Designing a minibinder against GG12239

The target is GG12239, a protein from the melanogaster group of fruit flies, and the sequence used here may be just one domain of it. The site is a strand near its N-terminus, together with the flanking loops and neighbouring strands.

Target sequence: MGNAAHVAIIGHWKKSDMLLLNQNIFVQGRKRAKVSHKFHYTQKSDPKVISAVVLTNYDKSTFGAEGSLLEGGPNNIYCSIRLSARNNHDINFNLKIYSNNNVLQ

Starting minibinder, 93 residues: SNERIYHFHAIFYNPEDLSRFTTIRVKAVVKDGILRIYGIREQEGTASGSSSPPRESNRKIRIPLPPSAKSAEEIARVIQDYFRAELERRYRQ

A model of the two together, with the target as the first chain:
């Protein structure tokens, strides 16, 4: 049992940034296979430029699950993320996406 | 359990070329109001998928932790701010 917290910050996250999304993502793990989950974030009206993507991994073991940026993210108005977990581990993340309030030209 | 180990992962884009970035991975613990950072690994990468081999460091960094920084995410921001400032100094070279 790990007594650890794993936080990934992609981009530049400042205190003044506005929160665009705060979402928990859970996918139950499998005993003998990894699990993978793709998450897509888009904006429809009045899109703001993403400044940071923050992933907090709640899995109790060290490095049993991870998240990575597939497309978009910082300096874009959309973001695609892959979450994956090794066998016997859950995908159990909090995802926050922040903006510096810039608008794409 | 008297200590919680924080694993921090941050990706810093090169301000002069957004296709290039530096990934920094560290371990950290908080003890007696001090954030103690160790296990530092640094790796450069590109949007096309190429990356350098990771570079490891034996540095030990100690930062007074603001009392308001209690969550793992708040602690991660303190760590990010430290390394962002270090990388910005390098770019001035």
């Amino acid at each position: 049992m790990g007594n650890a917290a794993h936080v990934a910050i992609i981009g530049h996250w400042k205190k003044s940034d506005m929160l665009l999304l705060n979402q928990n993502i859970f996918v139950q793990g499998r005993k003998r296979a990894k699990v993978s989950h793709k998450f897509h974030y888009t904006q429809k009206s009045d899109p703001k430029v993403i400044s940071a993507v923050v992933l907090t991994n709640y899995d109790k073991s060290t490095f049993g699950a991870e998240g990575s940026l597939l497309e978009g993210g910082p300096n874009n108005i959309y973001c695609s993320i892959r979450l994956s977990a090794r066998n016997n581990h859950d995908i159990n993340f909090n995802l926050k996406i922040y903006s510096n309030n810039n608008v794409l030209q | 359990s008297n200590e919680r180990i924080y694993h921090f992962h941050a990706i810093f884009y090169n301000p002069e070329d957004l296709s290039r970035f530096t990934t920094i991975r560290v371990k950290a613990v908080v003890k007696d109001g001090i954030l103690r950072i160790y296990g530092i690994r640094e790796q450069e990468g590109t949007a096309s998928g190429s990356s350098s081999p990771p570079r490891e460091s034996n540095r030990k960094i100690r930062i007074p932790l603001p009392p308001s920084a209690k969550s793992a995410e708040e602690i991660a921001r303190v760590i990010q701010d430290y390394f962002r400032a270090e990388l910005e100094r390098r770019y001035r070279q």

All structures and binding effects described here are inferred by computation, not observed in experiments. The binder's first strand pairs with the target backbone from A5 to G11, while its helix lies against target V7, I9, H12 and W13. Each round mutates the current lead, the best design so far. Residues belong to the binder unless identified as the target's.

Round 1 makes E3→S, at a loop residue with a backbone hydrogen bond to target N3, and Y6→R, at a strand residue resting on target A5. Predicted affinity is essentially unchanged, and the starting design stays. S3 has no lasting contact and R6 only grazes target A5, suggesting that neither original contact contributes much.

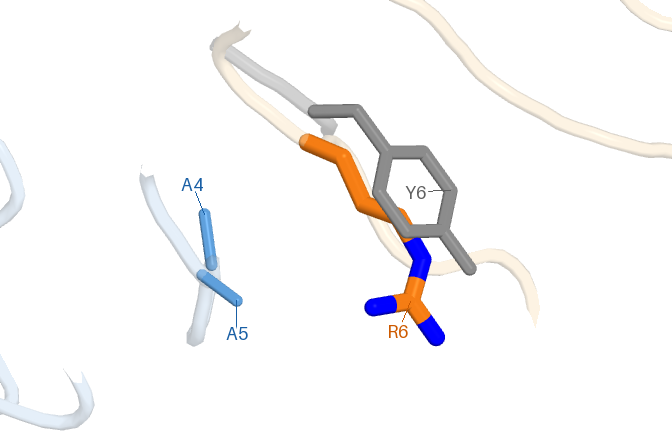
Y6→R beside target A4 and A5, with the old side chain gray, the new one orange and target residues blue. Only one of the repeated predictions is pictured each time, with dashes for its possible hydrogen bonds; the text follows the consensus of the predictions, so the two can differ.

Round 2 combines Y6→E, I11→F and Q80→A. Y6 touches target A5, while I11 pairs with the backbone of target I9 and G11 and leans on target I10. Q80, on the helix, touches target I9 and hydrogen-bonds to the backbone of target G11 and W13. Predicted affinity falls, and the binder cannot be placed reliably. Alanine cannot make glutamine's side-chain hydrogen bonds, which may be part of the cost.

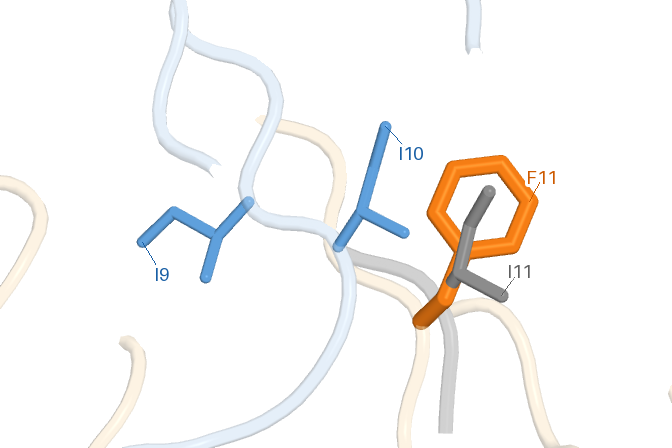
I11→F with target I9 and I10.

Round 3 brings H7→F, E73→S and A76→P. H7 pairs with target A5 and V7 and touches target H6 and F63. E73 meets target W13 and T56 and forms a salt bridge with target K96, and A76 sits against target V7 and I9. Predicted affinity falls sharply, leaving no trustworthy pose. Proline is a natural suspect, since it interrupts a helix's backbone hydrogen bonding.

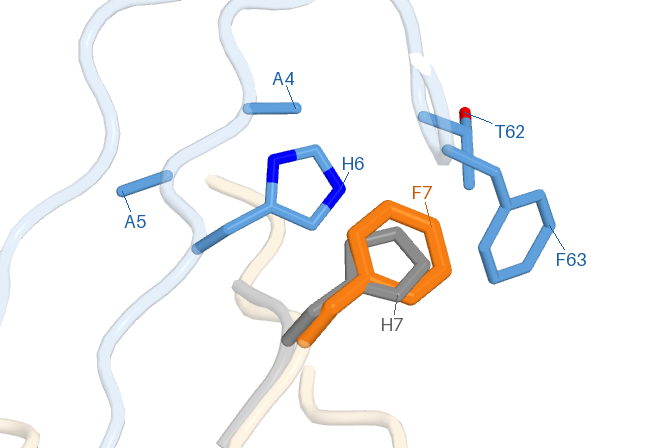
H7→F near target A5, H6 and F63.

In round 4, Y13→F alters a ring lying on target G11 and P74, and E73→D shortens the partner of target K96. The fall in predicted affinity is large. With no dependable pose, it is unclear whether the missing hydroxyl or the shorter reach matters more.

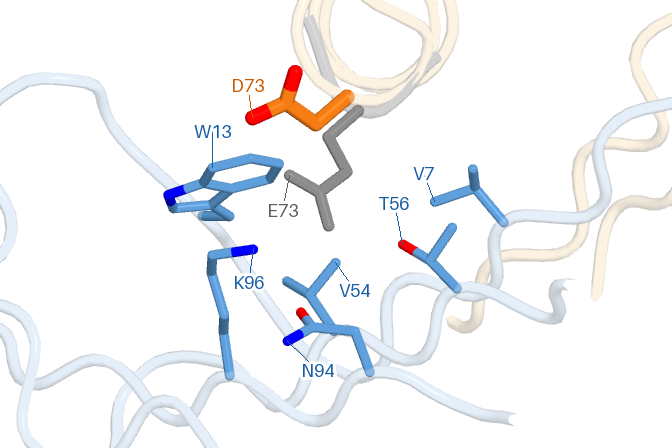
E73→D laid onto the earlier design's pose, near target W13, T56 and K96.

Round 5 tries S1→N, E3→I and E73→I. S1 brushes target N3, E3 hydrogen-bonds to it, and E73 bridges to target K96. Predicted affinity falls. The binder's placement is uncertain, though isoleucine's inability to form the salt bridge could contribute.

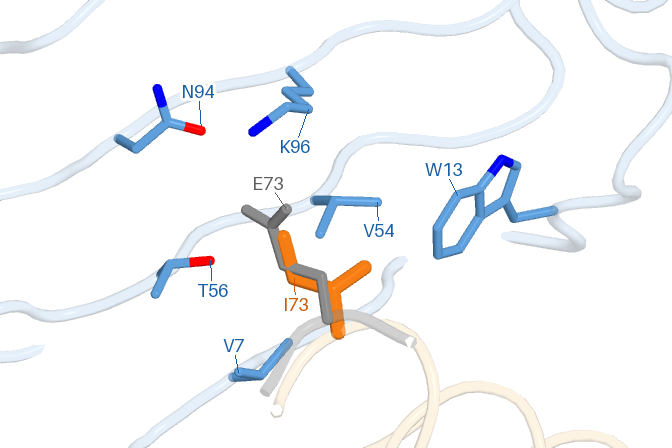
E73→I among target W13, V54, T56 and K96.

Round 6 changes two helix neighbours, A76→G over target V7 and I9, and R77→K against target W13 and K15. Predicted affinity falls steeply, and no clear binding mode emerges. Glycine removes a packing methyl group and tends to loosen helices, so it may be responsible.

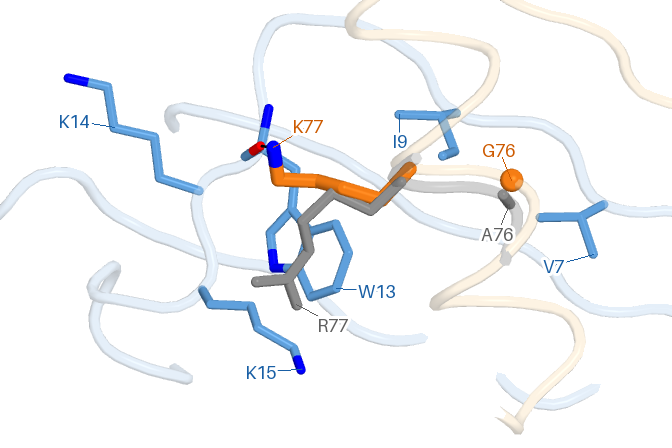
R77→K and A76→G with target V7, I9, W13 and K15.

Round 7 pairs H7→F, beside target H6 and F63, with A10→F, where alanine scarcely reaches target I9. Predicted affinity rises sharply, and both mutations enter the current lead. F7 keeps the strand pairing and lies against target A4 and H6, F10 covers target I9, and F8 gains target V7. Extra hydrophobic burial plausibly outweighs the lost hydrogen bonds to target N3 and T56, although neither phenylalanine can be credited alone. H7→F was also in round 3, so that loss probably came from the helix mutations.

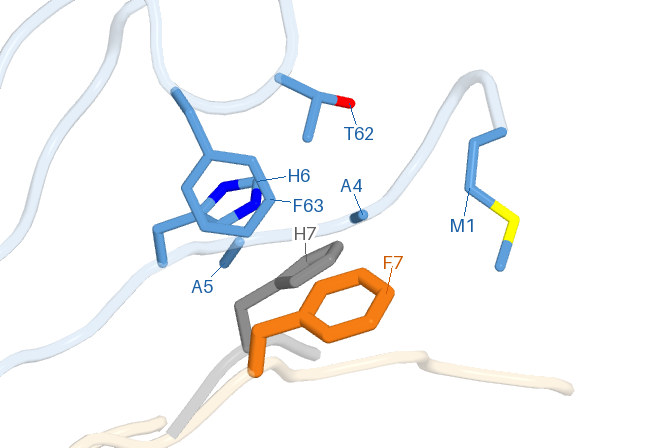
H7→F among target A4, A5, H6 and F63.

Round 8 makes I11→M over target I10, E73→L at the bridge to target K96, and Q80→K, where glutamine now touches target H12 and bonds to the backbone of target W13. There is a large fall in predicted affinity, and the binder shifts. L73 finds target W13, V54 and Y98, but M11 lacks the backbone bond to target G11, Y13 leaves target P74, and L18 leaves target N75. The new contacts apparently do not repay the disturbance at this end of the strand.

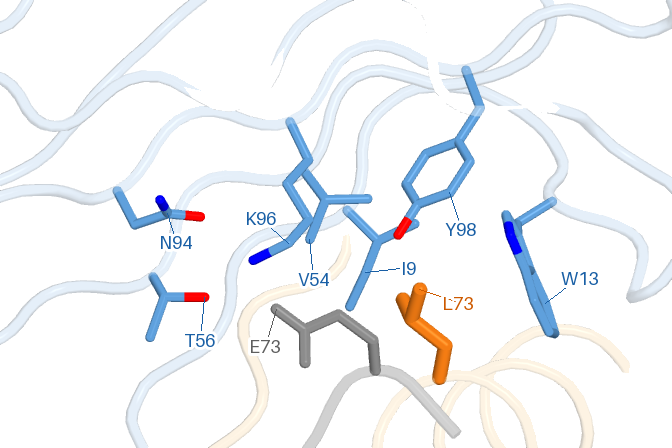
E73→L with target W13, V54, K96 and Y98.

Round 9 introduces I11→H, again over target I10, and A72→F, at a helix residue that just skims target V7. Predicted affinity falls a long way. H11 keeps the same contacts and F72 reaches target V7, while A76 loses target I9. The bulky ring may prop the helix away, but the contacts hardly explain so large a loss.

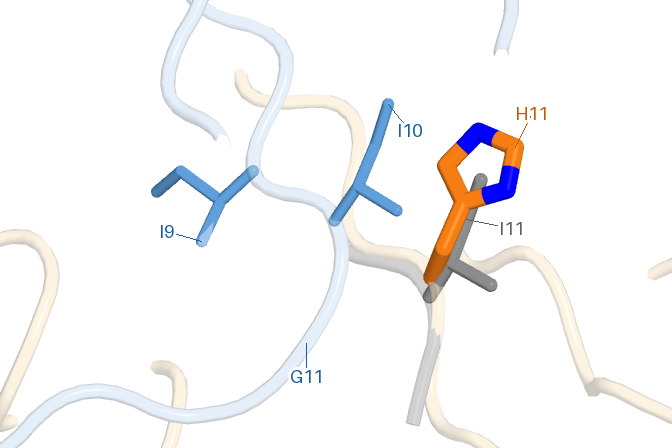
I11→H beside target I9, I10 and G11.

In round 10, E73→A replaces the partner of target K96, and Q80→E changes the residue at target H12 and W13. Predicted affinity falls heavily, with no reliable pose. Alanine cannot form the salt bridge, and glutamate cannot donate a hydrogen bond to a backbone carbonyl as glutamine can, so either could hurt.

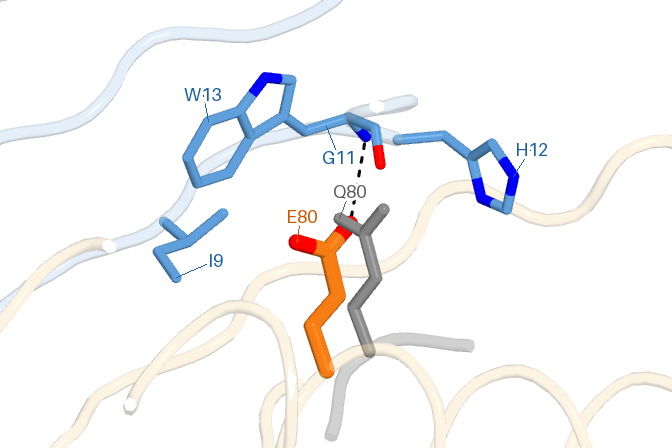
Q80→E near target I9, G11, H12 and W13.

Round 11 couples H9→I with E73→Y. H9 pairs with target V7 and I9 and covers target A8, while E73 holds target K96. Again predicted affinity falls sharply. The complex is too uncertain to show which mutation is responsible.

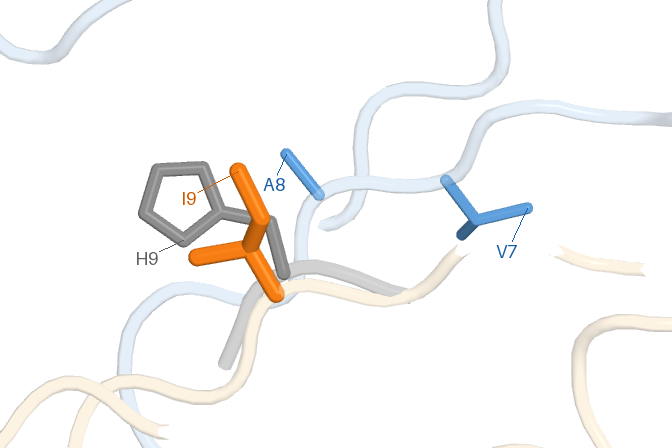
H9→I laid onto the earlier design's pose, beside target V7 and A8.

Round 12 tests Y13→M, where the ring touches target I10, G11 and P74, and A72→L, at the edge of target V7. Predicted affinity falls. M13 retains only target P74, L72 reaches target V7, and A76 trades target I9 for target W13. A flexible chain probably covers this loop less well than tyrosine, and added bulk at 72 may again nudge the helix.

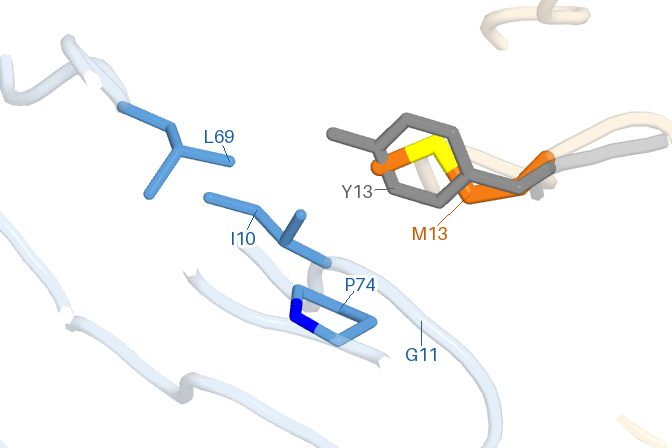
Y13→M with target I10, G11, L69 and P74.

Round 13 installs three branched side chains: F7→I beside target A4 and H6, Y13→V beside target I10, G11 and P74, and Q80→I beside target H12 and W13. Predicted affinity falls far below the current lead's, and no convincing pose remains. Removing two broad rings and a hydrogen-bonding amide may strip away too much.

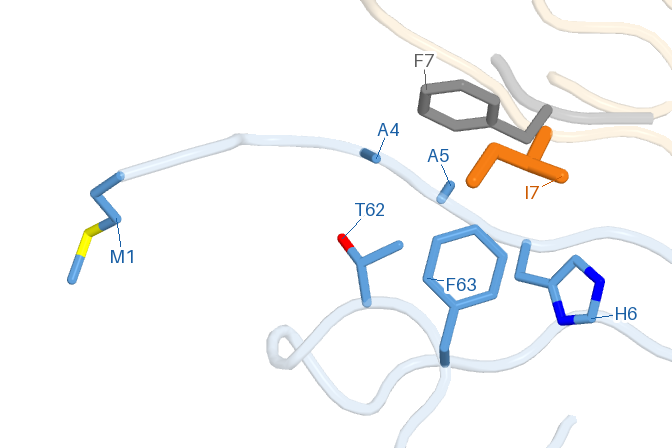
F7→I near target A4, H6 and F63.

Round 14 makes R4→E, at a loop residue with no persistent target contact, and I11→R, at the paired strand position over target I10. Predicted affinity rises, and both mutations are carried forward. E4 stays free, R11 keeps isoleucine's contacts, and R84 gains a hydrogen bond to target H12. Arginine's long stem can presumably do the packing while its charged tip stays solvated, but the source of the gain is unclear.

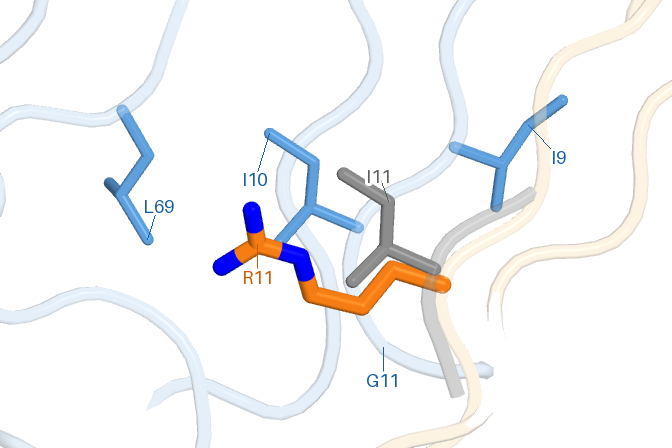
I11→R with target I9, I10, G11 and L69.

Round 15 combines F8→M over target V7 and I9, Y13→I at target I10, G11 and P74, and E73→Y opposite target K96. The result is a steep fall in predicted affinity. No pose can be trusted, though losing two aromatic contacts from the strand is a plausible cause.

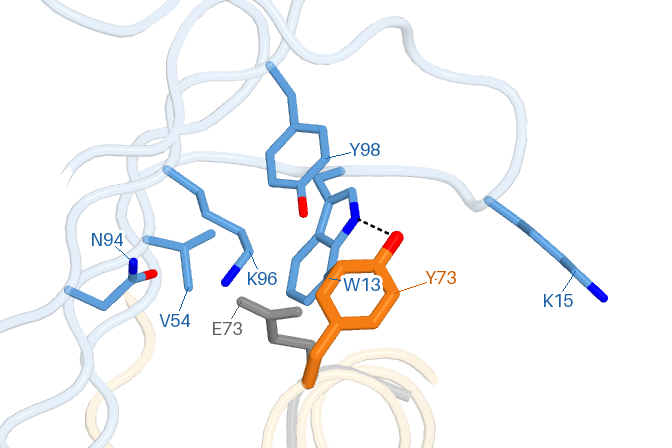
E73→Y among target W13, V54, K96 and Y98.

In round 16, L18→A trims a loop residue touching target N75, and E73→K reverses the charge facing target K96. Predicted affinity falls greatly, and the binding mode is unresolved. Repulsion between the lysines could add to the loss of leucine's packing.

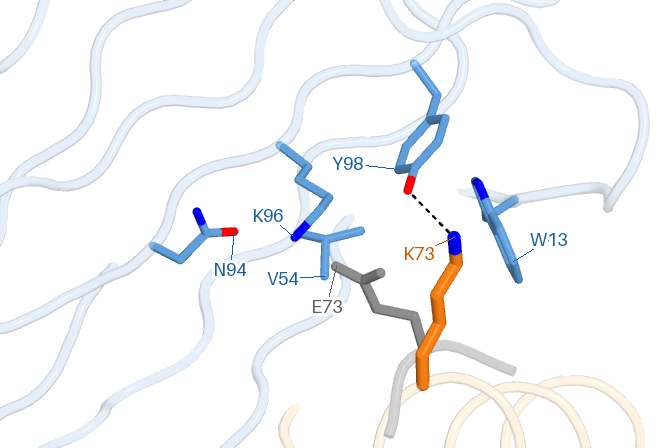
E73→K near target W13, V54, K96 and Y98.

Round 17 changes three helix residues: E73→W at target K96, R77→Q at target W13 and K15, and R84→H at target H12. Predicted affinity rises, and all three join the current lead. W73 gives up the salt bridge and nestles against target I9, W13, V54 and Y98. Q77 still touches target W13, and H84 preserves the packing and hydrogen bond with target H12. The broad indole probably buries enough hydrophobic surface to replace the charge pair, although its effect is not isolated. A76 loses target I9 here too, so that change alone is unlikely to explain rounds 9 and 12.

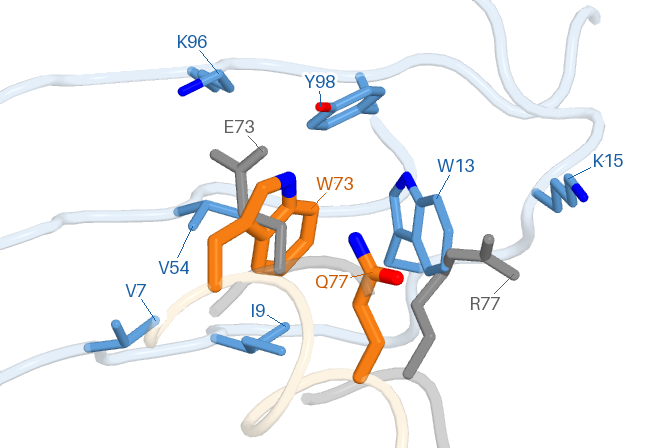
E73→W and R77→Q with target I9, W13, K15, V54 and Y98.

This design is the best of the run, with predicted affinity far above the start. It carries R4→E, H7→F, A10→F, I11→R, E73→W, R77→Q and R84→H.

Final sequence: SNEEIYFFHFRFYNPEDLSRFTTIRVKAVVKDGILRIYGIREQEGTASGSSSPPRESNRKIRIPLPPSAKSAWEIAQVIQDYFHAELERRYRQ

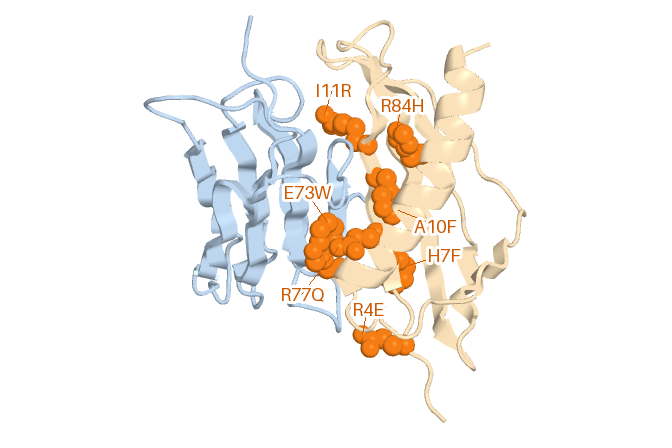
The whole final complex, with the target pale blue, the binder pale orange and side chains that differ from the start as orange spheres.

The predictions favor a binder whose positions 7, 9 and 11 pair with the target backbone from H6 to G11, supported by aromatic side chains: F7 on target H6 and F63, F8 and F10 on target V7 and I9, and Y13 on target G11 and P74. Position 11 accepts isoleucine or arginine over target I10. On the helix, they favor tryptophan at 73 in the hydrophobic patch around target W13, alanine at 76, glutamine at 80 to bond with the target backbone, and a hydrogen-bonding partner for target H12 at 84.

They disfavor proline or glycine at 76, bulk at 72, and replacing Y13 or Q80. Hydrophobicity at 73 is no guarantee, since the variants with isoleucine, leucine or tyrosine there all lose predicted affinity. Every round changes several residues, so these preferences are firmest for the combinations actually tried.